# Side-chain swaps in an antibody Fv modelled against a DUF5071 protein

The starting design was an antibody Fv that could not be placed reliably on its target, a DUF5071 domain-containing protein from Clostridia. All structures and effects on binding came from computation, not experiment.

Target: MTSLRDLIPKHKFDNSTIDQLCKLIDNEIEPIIFDLLKWLQDYNWPIAKDILPVVVLHQSIAMPHILTILQGNDIMWKYWVIKLMIPYLIYPNKQLVKSELERLSSLEIINEDIREIVNLSKDSLHFTIPDKHN

Starting design: VH: QVQLQQPGAELVKPGASVKLSCKASGYTISSHDVNWVKQRPGQGLEWIGNIHVLLDIINYNERFKSKATLTVDTSSSTAYMQLSSLTSDDSAVYYCARELFFPRGKFYWGQGTLVTVSA VL: EIVMTQAAPSVPVTPGESVSISCRSSKSLLHGNGNYSLYWFLQRPGQSPQLLIYRGSNRASGVPDRFSGSGSGTAFTLRISRVEAEDVGVYYCLQDLEPDYTFGAGTKLELK

Folding the sequences together gives this model.
């Protein structure tokens, strides 16, 4: 019997479980959605390209974890979550991240890595502005 | 600035064990994999294994499965490699290294620890 | 295990010349997502290795544009145009397609 945790990729090139992950619905994938988000820590990892559509599809259950990532200490993880996921969130979920993007856009720039997250966060705030007359 | 700090040298006796440290600064160690690499004097590089901390995944080179044990202490931001049953063949420089991609590829190496196995 | 072969143990060069360093793998390094799982490192005397090229052809941060990587499948080349004295050292290729990850034996770039 294959456990749900066996579907989590085992190394940065392991795409063997992606087809099975794509068939799961929210309540089936929820126990491992955070572990899948860990594979977005570095988009240089080839598996990250396969994981991204899965976590975007299940964004409603991923949102608490996305907020945790944005509030945490992993600068690269924040960068890739912002760059890759924010543009594809539905509008209510974009609103949930707005205050964190504002906070990150206001950080004191003390090195190149902080500059990257500040600039990306500033650029990403336009996704949180509602359209006025659509 | 990302740095991986390793002790410069360890002198050990045959048959003993040694635990090598790799202290990370400038980033959270739990966020990325840590690789360990062996280099015998005047020779090339040999991958020992890696550890992906948050996913609790460890991969070992088959040649090192019975020699090396990889761990991480997230509270101290330190990765460790324990080498057991030391012989003269284990005398080498041992590097820790990690790949970071942000937004372009980066790869950081520690300075290496020279392990000398001598009676 | 994927064997990485650097056939030339050393390459003599005059400053200002261009050189190529070759690396061959026993198995294709093309991953299903289109990335090549090949890296190039330079180890200068007395120093730790330094990343030059990742994923087959991408220059790492801070690496001059006189360094370029090319190749596909099982055959890869690092090109250095207008070699400078600071380029002396040993060049290693690495595959990370599958554990066990493996390095080539190295190619030493020497001044004539």
């Amino acid at each position: 019997m294959t456990s749900l945790r066996d579907l989590i990729p085992k190394h940065k090139f392991d795409n063997s479980t992606i087809d099975q992950l794509c068939k799961l619905i929210d309540n089936e994938i929820e126990p491992i959605i955070f572990d899948l988000l860990k594979w977005l820590q570095d988009y240089n990892w080839p598996i990250a390209k396969d994981i991204l559509p899965v976590v975007v599809l299940h964004q409603s259950i991923a949102m608490p974890h996305i907020l945790t990532i944005l509030q945490g200490n992993d600068i690269m993880w924040k960068y890739w979550v912002i760059k890759l996921m924010i543009p594809y969130l539905i509008y209510p979920n974009k609103q949930l991240v707005k205050s964190e993007l504002e906070r990150l856009s206001s950080l004191e720039i003390i090195n190149e890595d902080i500059r990257e997250i500040v600039n990306l966060s500033k650029d990403s705030l336009h996704f949180t502005i509602p359209d006025k007359h659509n | 600035q990302v740095q991986l700090q390793q002790p410069g040298a360890e002198l050990v006796k045959p048959g003993a064990s040694v635990k090598l440290s790799c202290k990370a600064s400038g980033y959270t160690i739990s966020s990325h994999d840590v690789n360990w690499v062996k280099q015998r004097p005047g020779q090339g590089l040999e991958w020992i294994g890696n550890i992906h901390v948050l996913l609790d995944i460890i991969n070992y080179n088959e040649r090192f499965k019975s020699k090396a044990t990889l761990t991480v202490d997230t509270s101290s931001s330190t990765a460790y490699m324990q080498l057991s049953s030391l012989t003269s063949d284990d005398s080498a420089v041992y590097y820790c290294a990690r790949e970071l991609f942000f937004p372009r590829g980066k790869f950081y190496w520690g300075q290496g620890t020279l392990v000398t196995v001598s009676a | 295990e994927i064997v990485m072969t650097q056939a030339a143990p050393s390459v003599p060069v005059t400053p200002g010349e261009s050189v190529s360093i070759s690396c061959r793998s026993s198995k294709s390094l093309l991953h299903g997502n289109g990335n090549y799982s090949l890296y190039w490192f330079l180890q200068r005397p007395g120093q730790s290795p330094q990343l030059l090229i990742y994923r087959g052809s991408n220059r790492a941060s801070g690496v001059p544009d006189r360094f370029s990587g090319s190749g596909s499948g099982t055959a890869f080349t690092l090109r250095i145009s207008r070699v400078e004295a600071e380029d002396v050292g040993v060049y290693y290729c690495l595959q990370d397609l599958e554990p066990d990850y493996t390095f080539g034996a190295g190619t030493k770039l020497e001044l004539k």

HC and LC denote the antibody's heavy and light chains, and numbering is sequential along each chain. Each design was made from, and compared with, the baseline, meaning the best design up to that point.

## CDR-H3 and the light-chain loops

The first design swapped F to H at HC position 101 and S to Y at LC position 37, where no contacts could yet be assigned. Of the two designs, the variant was by far the better predicted binder, and it became the baseline. HC H101 lay against target N44, its backbone hydrogen-bonded to target W80. LC Y37 met target F13 and P46 and hydrogen-bonded to the target N44 backbone. An aromatic ring plausibly covered that nonpolar patch better than serine, although the swaps were not separated.

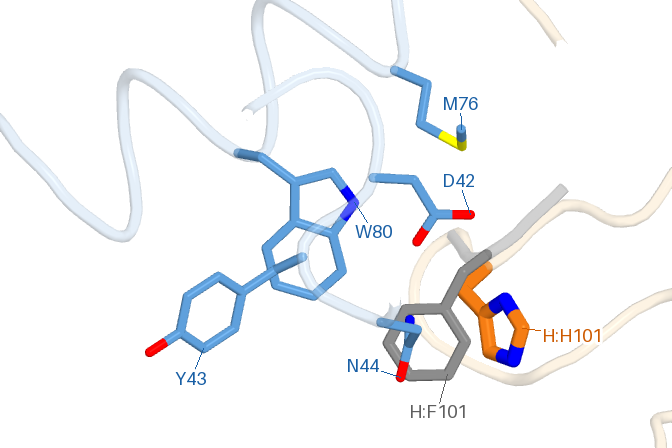
F to H at HC position 101 (old side chain gray, new orange), with target D42, N44 and W80 in blue. Throughout, dashed lines are the polar contacts of just the one model drawn; the description keeps to bonds found in a majority of the models.

Next came Y to D at LC position 37, which had covered target F13 and P46, and D to S at LC position 96, which had formed a salt bridge with target K12. The predicted effect on binding was strongly unfavorable. No reliable placement remained, perhaps because both ring and charge pair were gone.

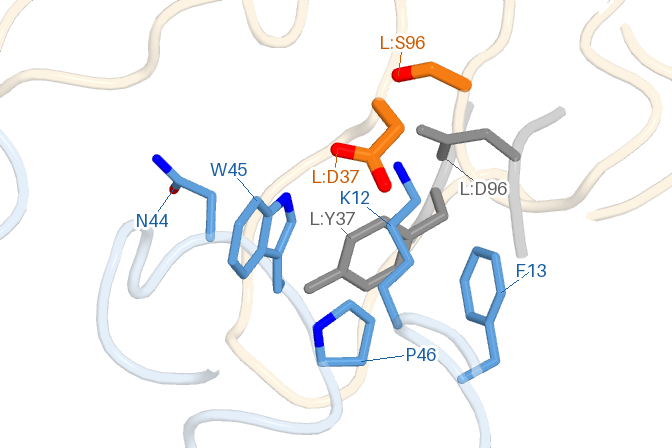
Y to D at LC position 37 and D to S at LC position 96, with target K12, F13 and P46.

## The heavy-chain loops and the interface edge

L to I at HC position 55 was paired with D to F at LC position 96. The leucine had rested on target D35, K38 and W39, while the aspartate engaged target K12. The swaps were predicted to make binding much worse. The binding mode became uncertain, possibly through loss of the salt bridge or a poor fit of the β-branched isoleucine.

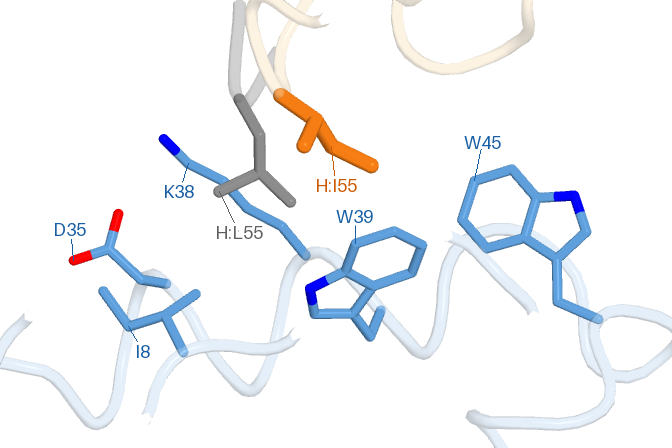
L to I at HC position 55, with target D35, K38 and W39.

V to P at HC position 53 and G to S at LC position 32 replaced a valine with no lasting contact and a glycine that grazed target K49. The pair appeared beneficial to modelled binding and was carried forward. Neither new residue held a contact. Elsewhere, HC H32 gained a hydrogen bond to target D74, HC S31 and H52 lost theirs to target Q41, and HC I57 left target K10. Proline may have stiffened its loop, but the contacts did not explain the gain.

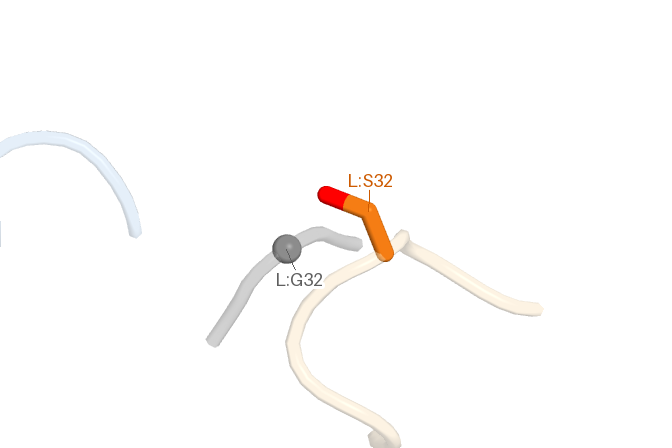
G to S at LC position 32, with no target residue near enough to draw.

S to Q at HC position 30 accompanied H to I at HC position 101. The serine had brushed target D74, and the histidine had packed against target N44 and W80. Of baseline and variant, the baseline was expected to bind far better. The variant had no dependable placement. Isoleucine may have suited the polar surroundings of target N44 poorly, though the glutamine could also have contributed.

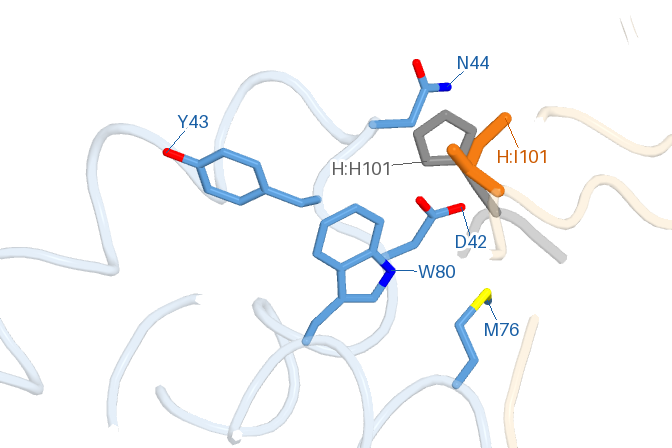
H to I at HC position 101, with target D42, N44 and W80.

Another design swapped Y to W at HC position 27 and Y to S at LC position 101. The HC tyrosine had contacted target I114 and hydrogen-bonded to target N111, whereas the LC tyrosine only skimmed target K12. The call on predicted binding was neutral, and the baseline stood. HC W27 met target I75, and LC S101 made no persistent contact, suggesting that one peripheral interaction had replaced others.

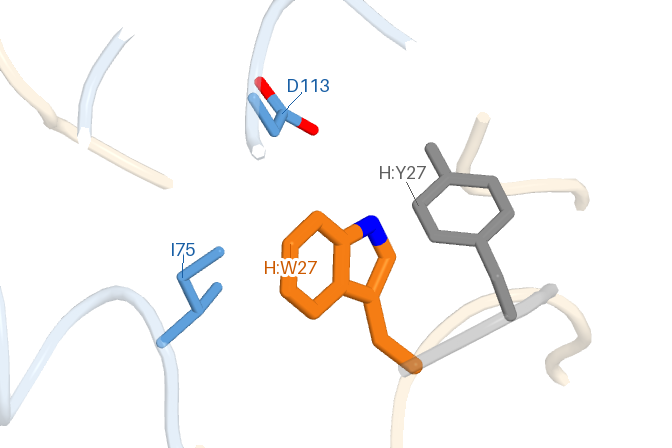
Y to W at HC position 27, with target I75 and D113 and the old binder superposed on the new pose.

## CDR-L1 and CDR-H2

L to G at HC position 54 was combined with H to W at LC position 31 and N to D at LC position 33. On the target, the leucine had touched W77, the histidine F13 and P46, and the asparagine, lightly, P46 and K49. The Fv was predicted to bind about as before, and the swaps were not kept. LC W31 covered the same patch, LC D33 grazed target P46, and the HC G54 backbone hydrogen-bonded to target K38. HC H52 regained its bond to target Q41, but HC H32 and LC Y37 lost hydrogen bonds and HC H101 lost packing against target W80. Gains and losses may have cancelled.

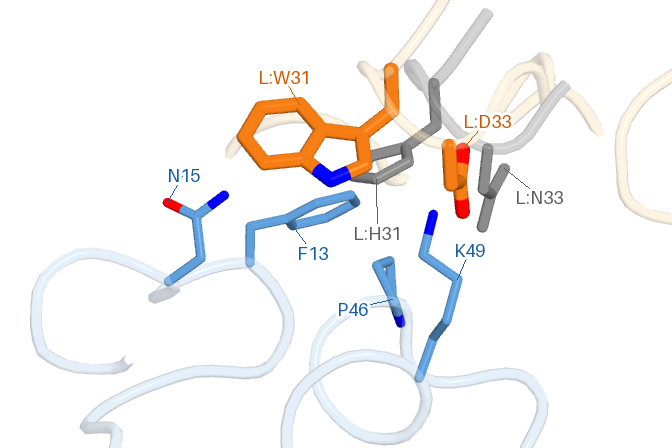
H to W at LC position 31 and N to D at LC position 33, with target F13, N15, P46 and K49.

H to W at LC position 31 and N to D at LC position 33, both beside target P46, were then made alone. They appeared beneficial to computed binding and entered the baseline. LC W31 again covered target F13 and P46, perhaps more fully than histidine. HC Y27 reached target I75, and LC R55 replaced LC Y37 in bonding to the target N44 backbone. Comparison with the preceding design implied that glycine at HC position 54 had erased this benefit, probably by giving up nonpolar packing.

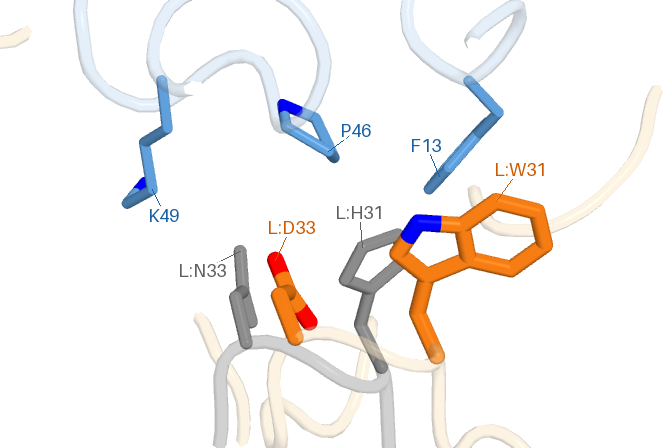
H to W at LC position 31 and N to D at LC position 33, with target F13, P46 and K49.

L to G at HC position 55 and I to R at HC position 57 altered residues resting on target W39, the leucine also reaching target K38 and W45. Between this design and the baseline, the prediction heavily favored the baseline. HC R57 still met target W39, but HC G55 made no stable contact and HC L54 left target W77. Lost hydrophobic packing probably outweighed a regained bond between HC H52 and target Q41.

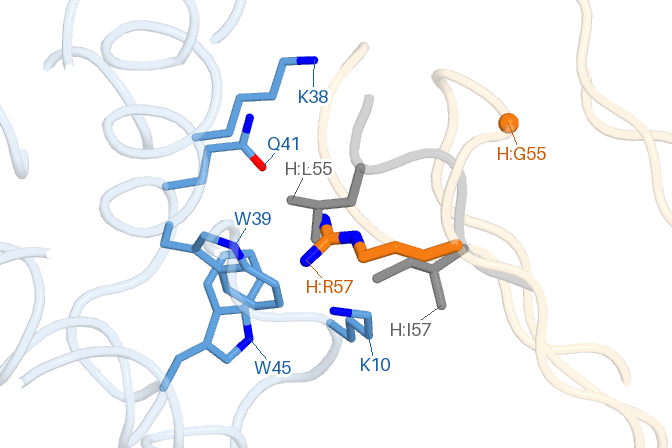
L to G at HC position 55 and I to R at HC position 57, with target K38, W39 and W45.

## CDR-H1 and the contacts at target E116, N44 and F13

S to K at HC position 31 came with P to Y at HC position 103. The serine had lightly touched target Q41 and D74, and the proline had leaned on target E116. The modelled effect on binding was markedly unfavorable. No reliable complex emerged to explain it, although replacing proline with a bulky ring could have reshaped CDR-H3.

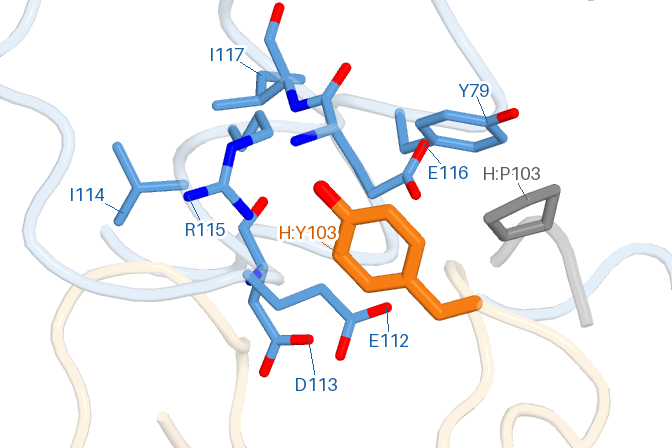
P to Y at HC position 103, with target Y79, D113 and E116 and the variant superposed on the earlier pose.

The next design swapped I to A at HC position 29, R to N at LC position 55 and L to F at LC position 97. On the target, the isoleucine had grazed N73, the arginine had bonded to N44's backbone and side chain, and the leucine had met F13. The swaps were predicted to improve binding and were adopted. HC A29 brushed target N73 and D74, LC N55 hydrogen-bonded to target N44, and LC F97 lay against target F13. The LC D96 backbone gained a bond to target K12. Amide pairing and aromatic packing may have helped, but no single swap could be credited.

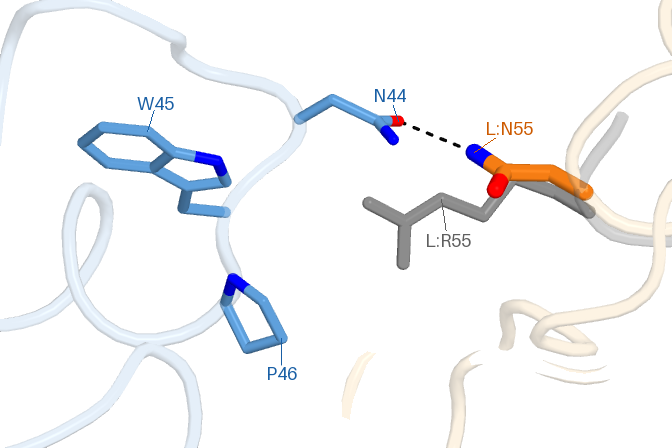
R to N at LC position 55, with target N44, W45 and P46.

H to N at HC position 32 accompanied the reversal F to L at LC position 97. The histidine had contacted target D42, W45 and M76, and the phenylalanine target F13. The pair appeared inconsequential for predicted binding and was not retained. HC N32 only skimmed target Q41, D74 and M76, LC L97 still met target F13, and the LC D96 backbone bond disappeared. Neither ring seemed essential.

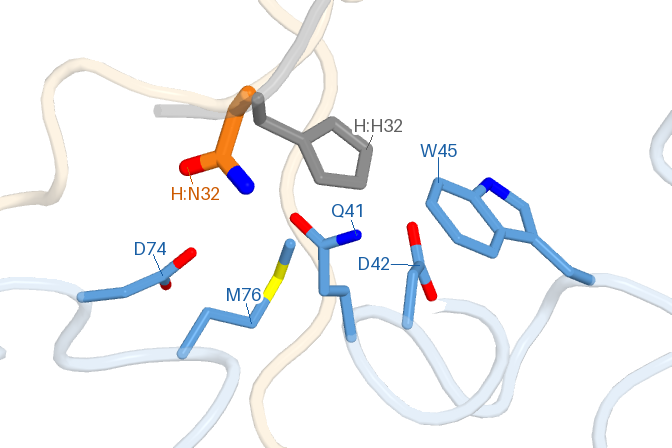
H to N at HC position 32, with target D42, W45 and M76.

## CDR-H2 with CDR-L3 and CDR-H3

L to Y at HC position 55 and D to G at LC position 96 replaced the leucine on target K38, W39 and W45 and the acidic partner of target K12. Of the two designs, the baseline was much the better predicted binder. HC Y55 held no contact, LC G96 merely grazed target F13, and HC L54 and LC F97 lost packing. New interactions, including a salt bridge from HC E99 to target K12, apparently could not compensate.

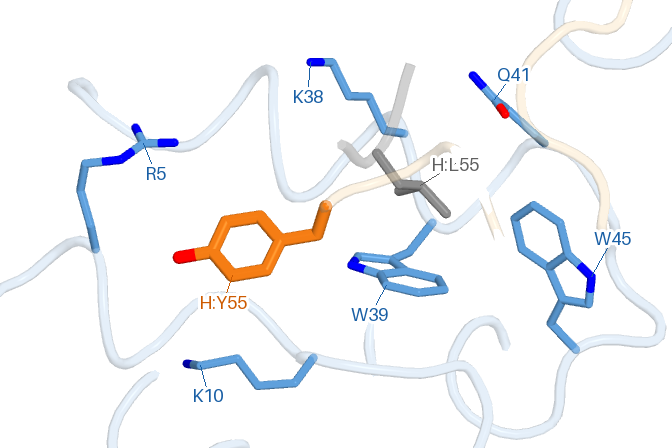
L to Y at HC position 55, with target K38, W39 and W45.

L to E at HC position 55, on that same patch, was paired with F to L at HC position 102, whose ring had nestled among target I75, M76, Y79, D113 and E116. The computed call on binding was strongly unfavorable. The Fv could no longer be placed with confidence. A charge beside target tryptophans, a smaller side chain in the phenylalanine's site, or both may have been responsible.

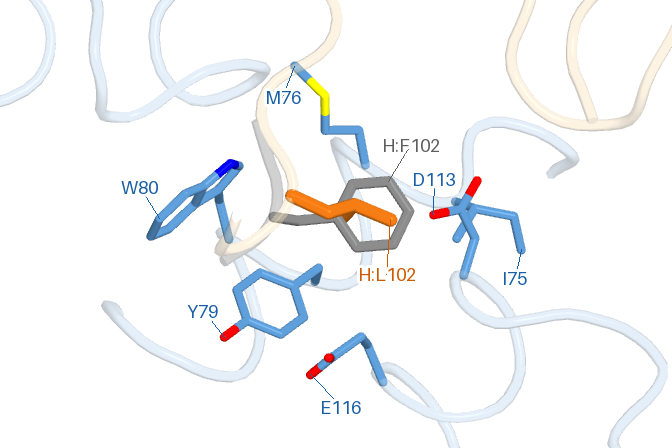
F to L at HC position 102, with target I75, M76 and Y79.

L to G at HC position 54 was joined by G to P at HC position 105 and F to L at LC position 97. The leucine had contacted target K38, Q41 and W77, the glycine nothing consistently, and the phenylalanine target F13. The swaps were expected to weaken binding greatly. HC G54 and P105 only brushed target K38 and N44, respectively. LC L97 stayed on target F13, but LC N55 and the LC D96 backbone lost their hydrogen bonds. Lost leucine packing and a constrained CDR-H3 were plausible causes.

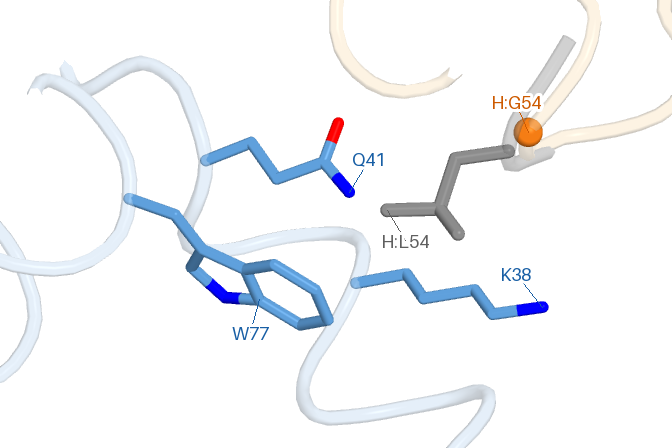
L to G at HC position 54, with target K38, Q41 and W77.

## The whole interface

The best design carried A29, P53 and H101 in the HC and W31, S32, D33, Y37, N55 and F97 in the LC. Its modelled interface was confident, and it was predicted to bind far better than the start.

Final design: VH: QVQLQQPGAELVKPGASVKLSCKASGYTASSHDVNWVKQRPGQGLEWIGNIHPLLDIINYNERFKSKATLTVDTSSSTAYMQLSSLTSDDSAVYYCARELHFPRGKFYWGQGTLVTVSA VL: EIVMTQAAPSVPVTPGESVSISCRSSKSLLWSDGNYYLYWFLQRPGQSPQLLIYNGSNRASGVPDRFSGSGSGTAFTLRISRVEAEDVGVYYCLQDFEPDYTFGAGTKLELK

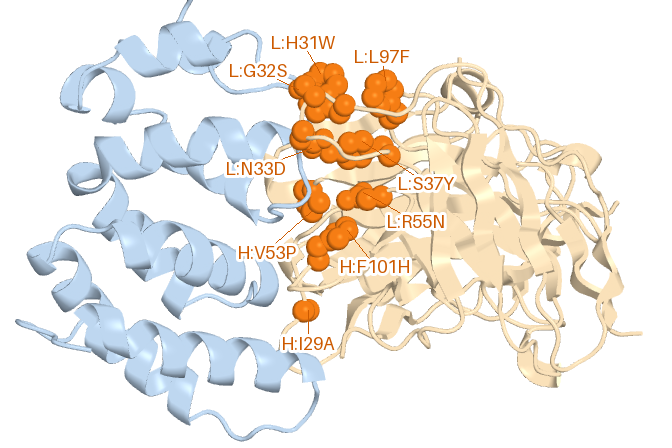
The final complex, with the target pale blue, the binder pale orange and side chains differing from the start as orange spheres.

Because swaps came in groups, most preferences at single positions remained inferences. The predictions favored leucines at HC positions 54 and 55, against target K38, W39, W45 and W77. In CDR-H3 they favored a polar ring, HC H101, hydrogen-bonding to target D42 and N44, with aromatic HC F102 and compact HC P103 against target Y79 and E116. HC K106 and Y108 engaged target D113 but were never varied. In the LC, they favored aromatics at positions 31 and 37 over target F13 and P46, a hydrogen-bonding residue at 55 for target N44, an acid at 96 for target K12, and leucine or phenylalanine at 97.

Designs were predicted to bind much worse when they replaced HC L55, H101, F102 or P103, removed LC Y37 or D96, or put proline at HC position 105. Glycine at HC position 54 was also disfavored, whereas HC positions 27 and 32 and LC position 101 appeared more tolerant.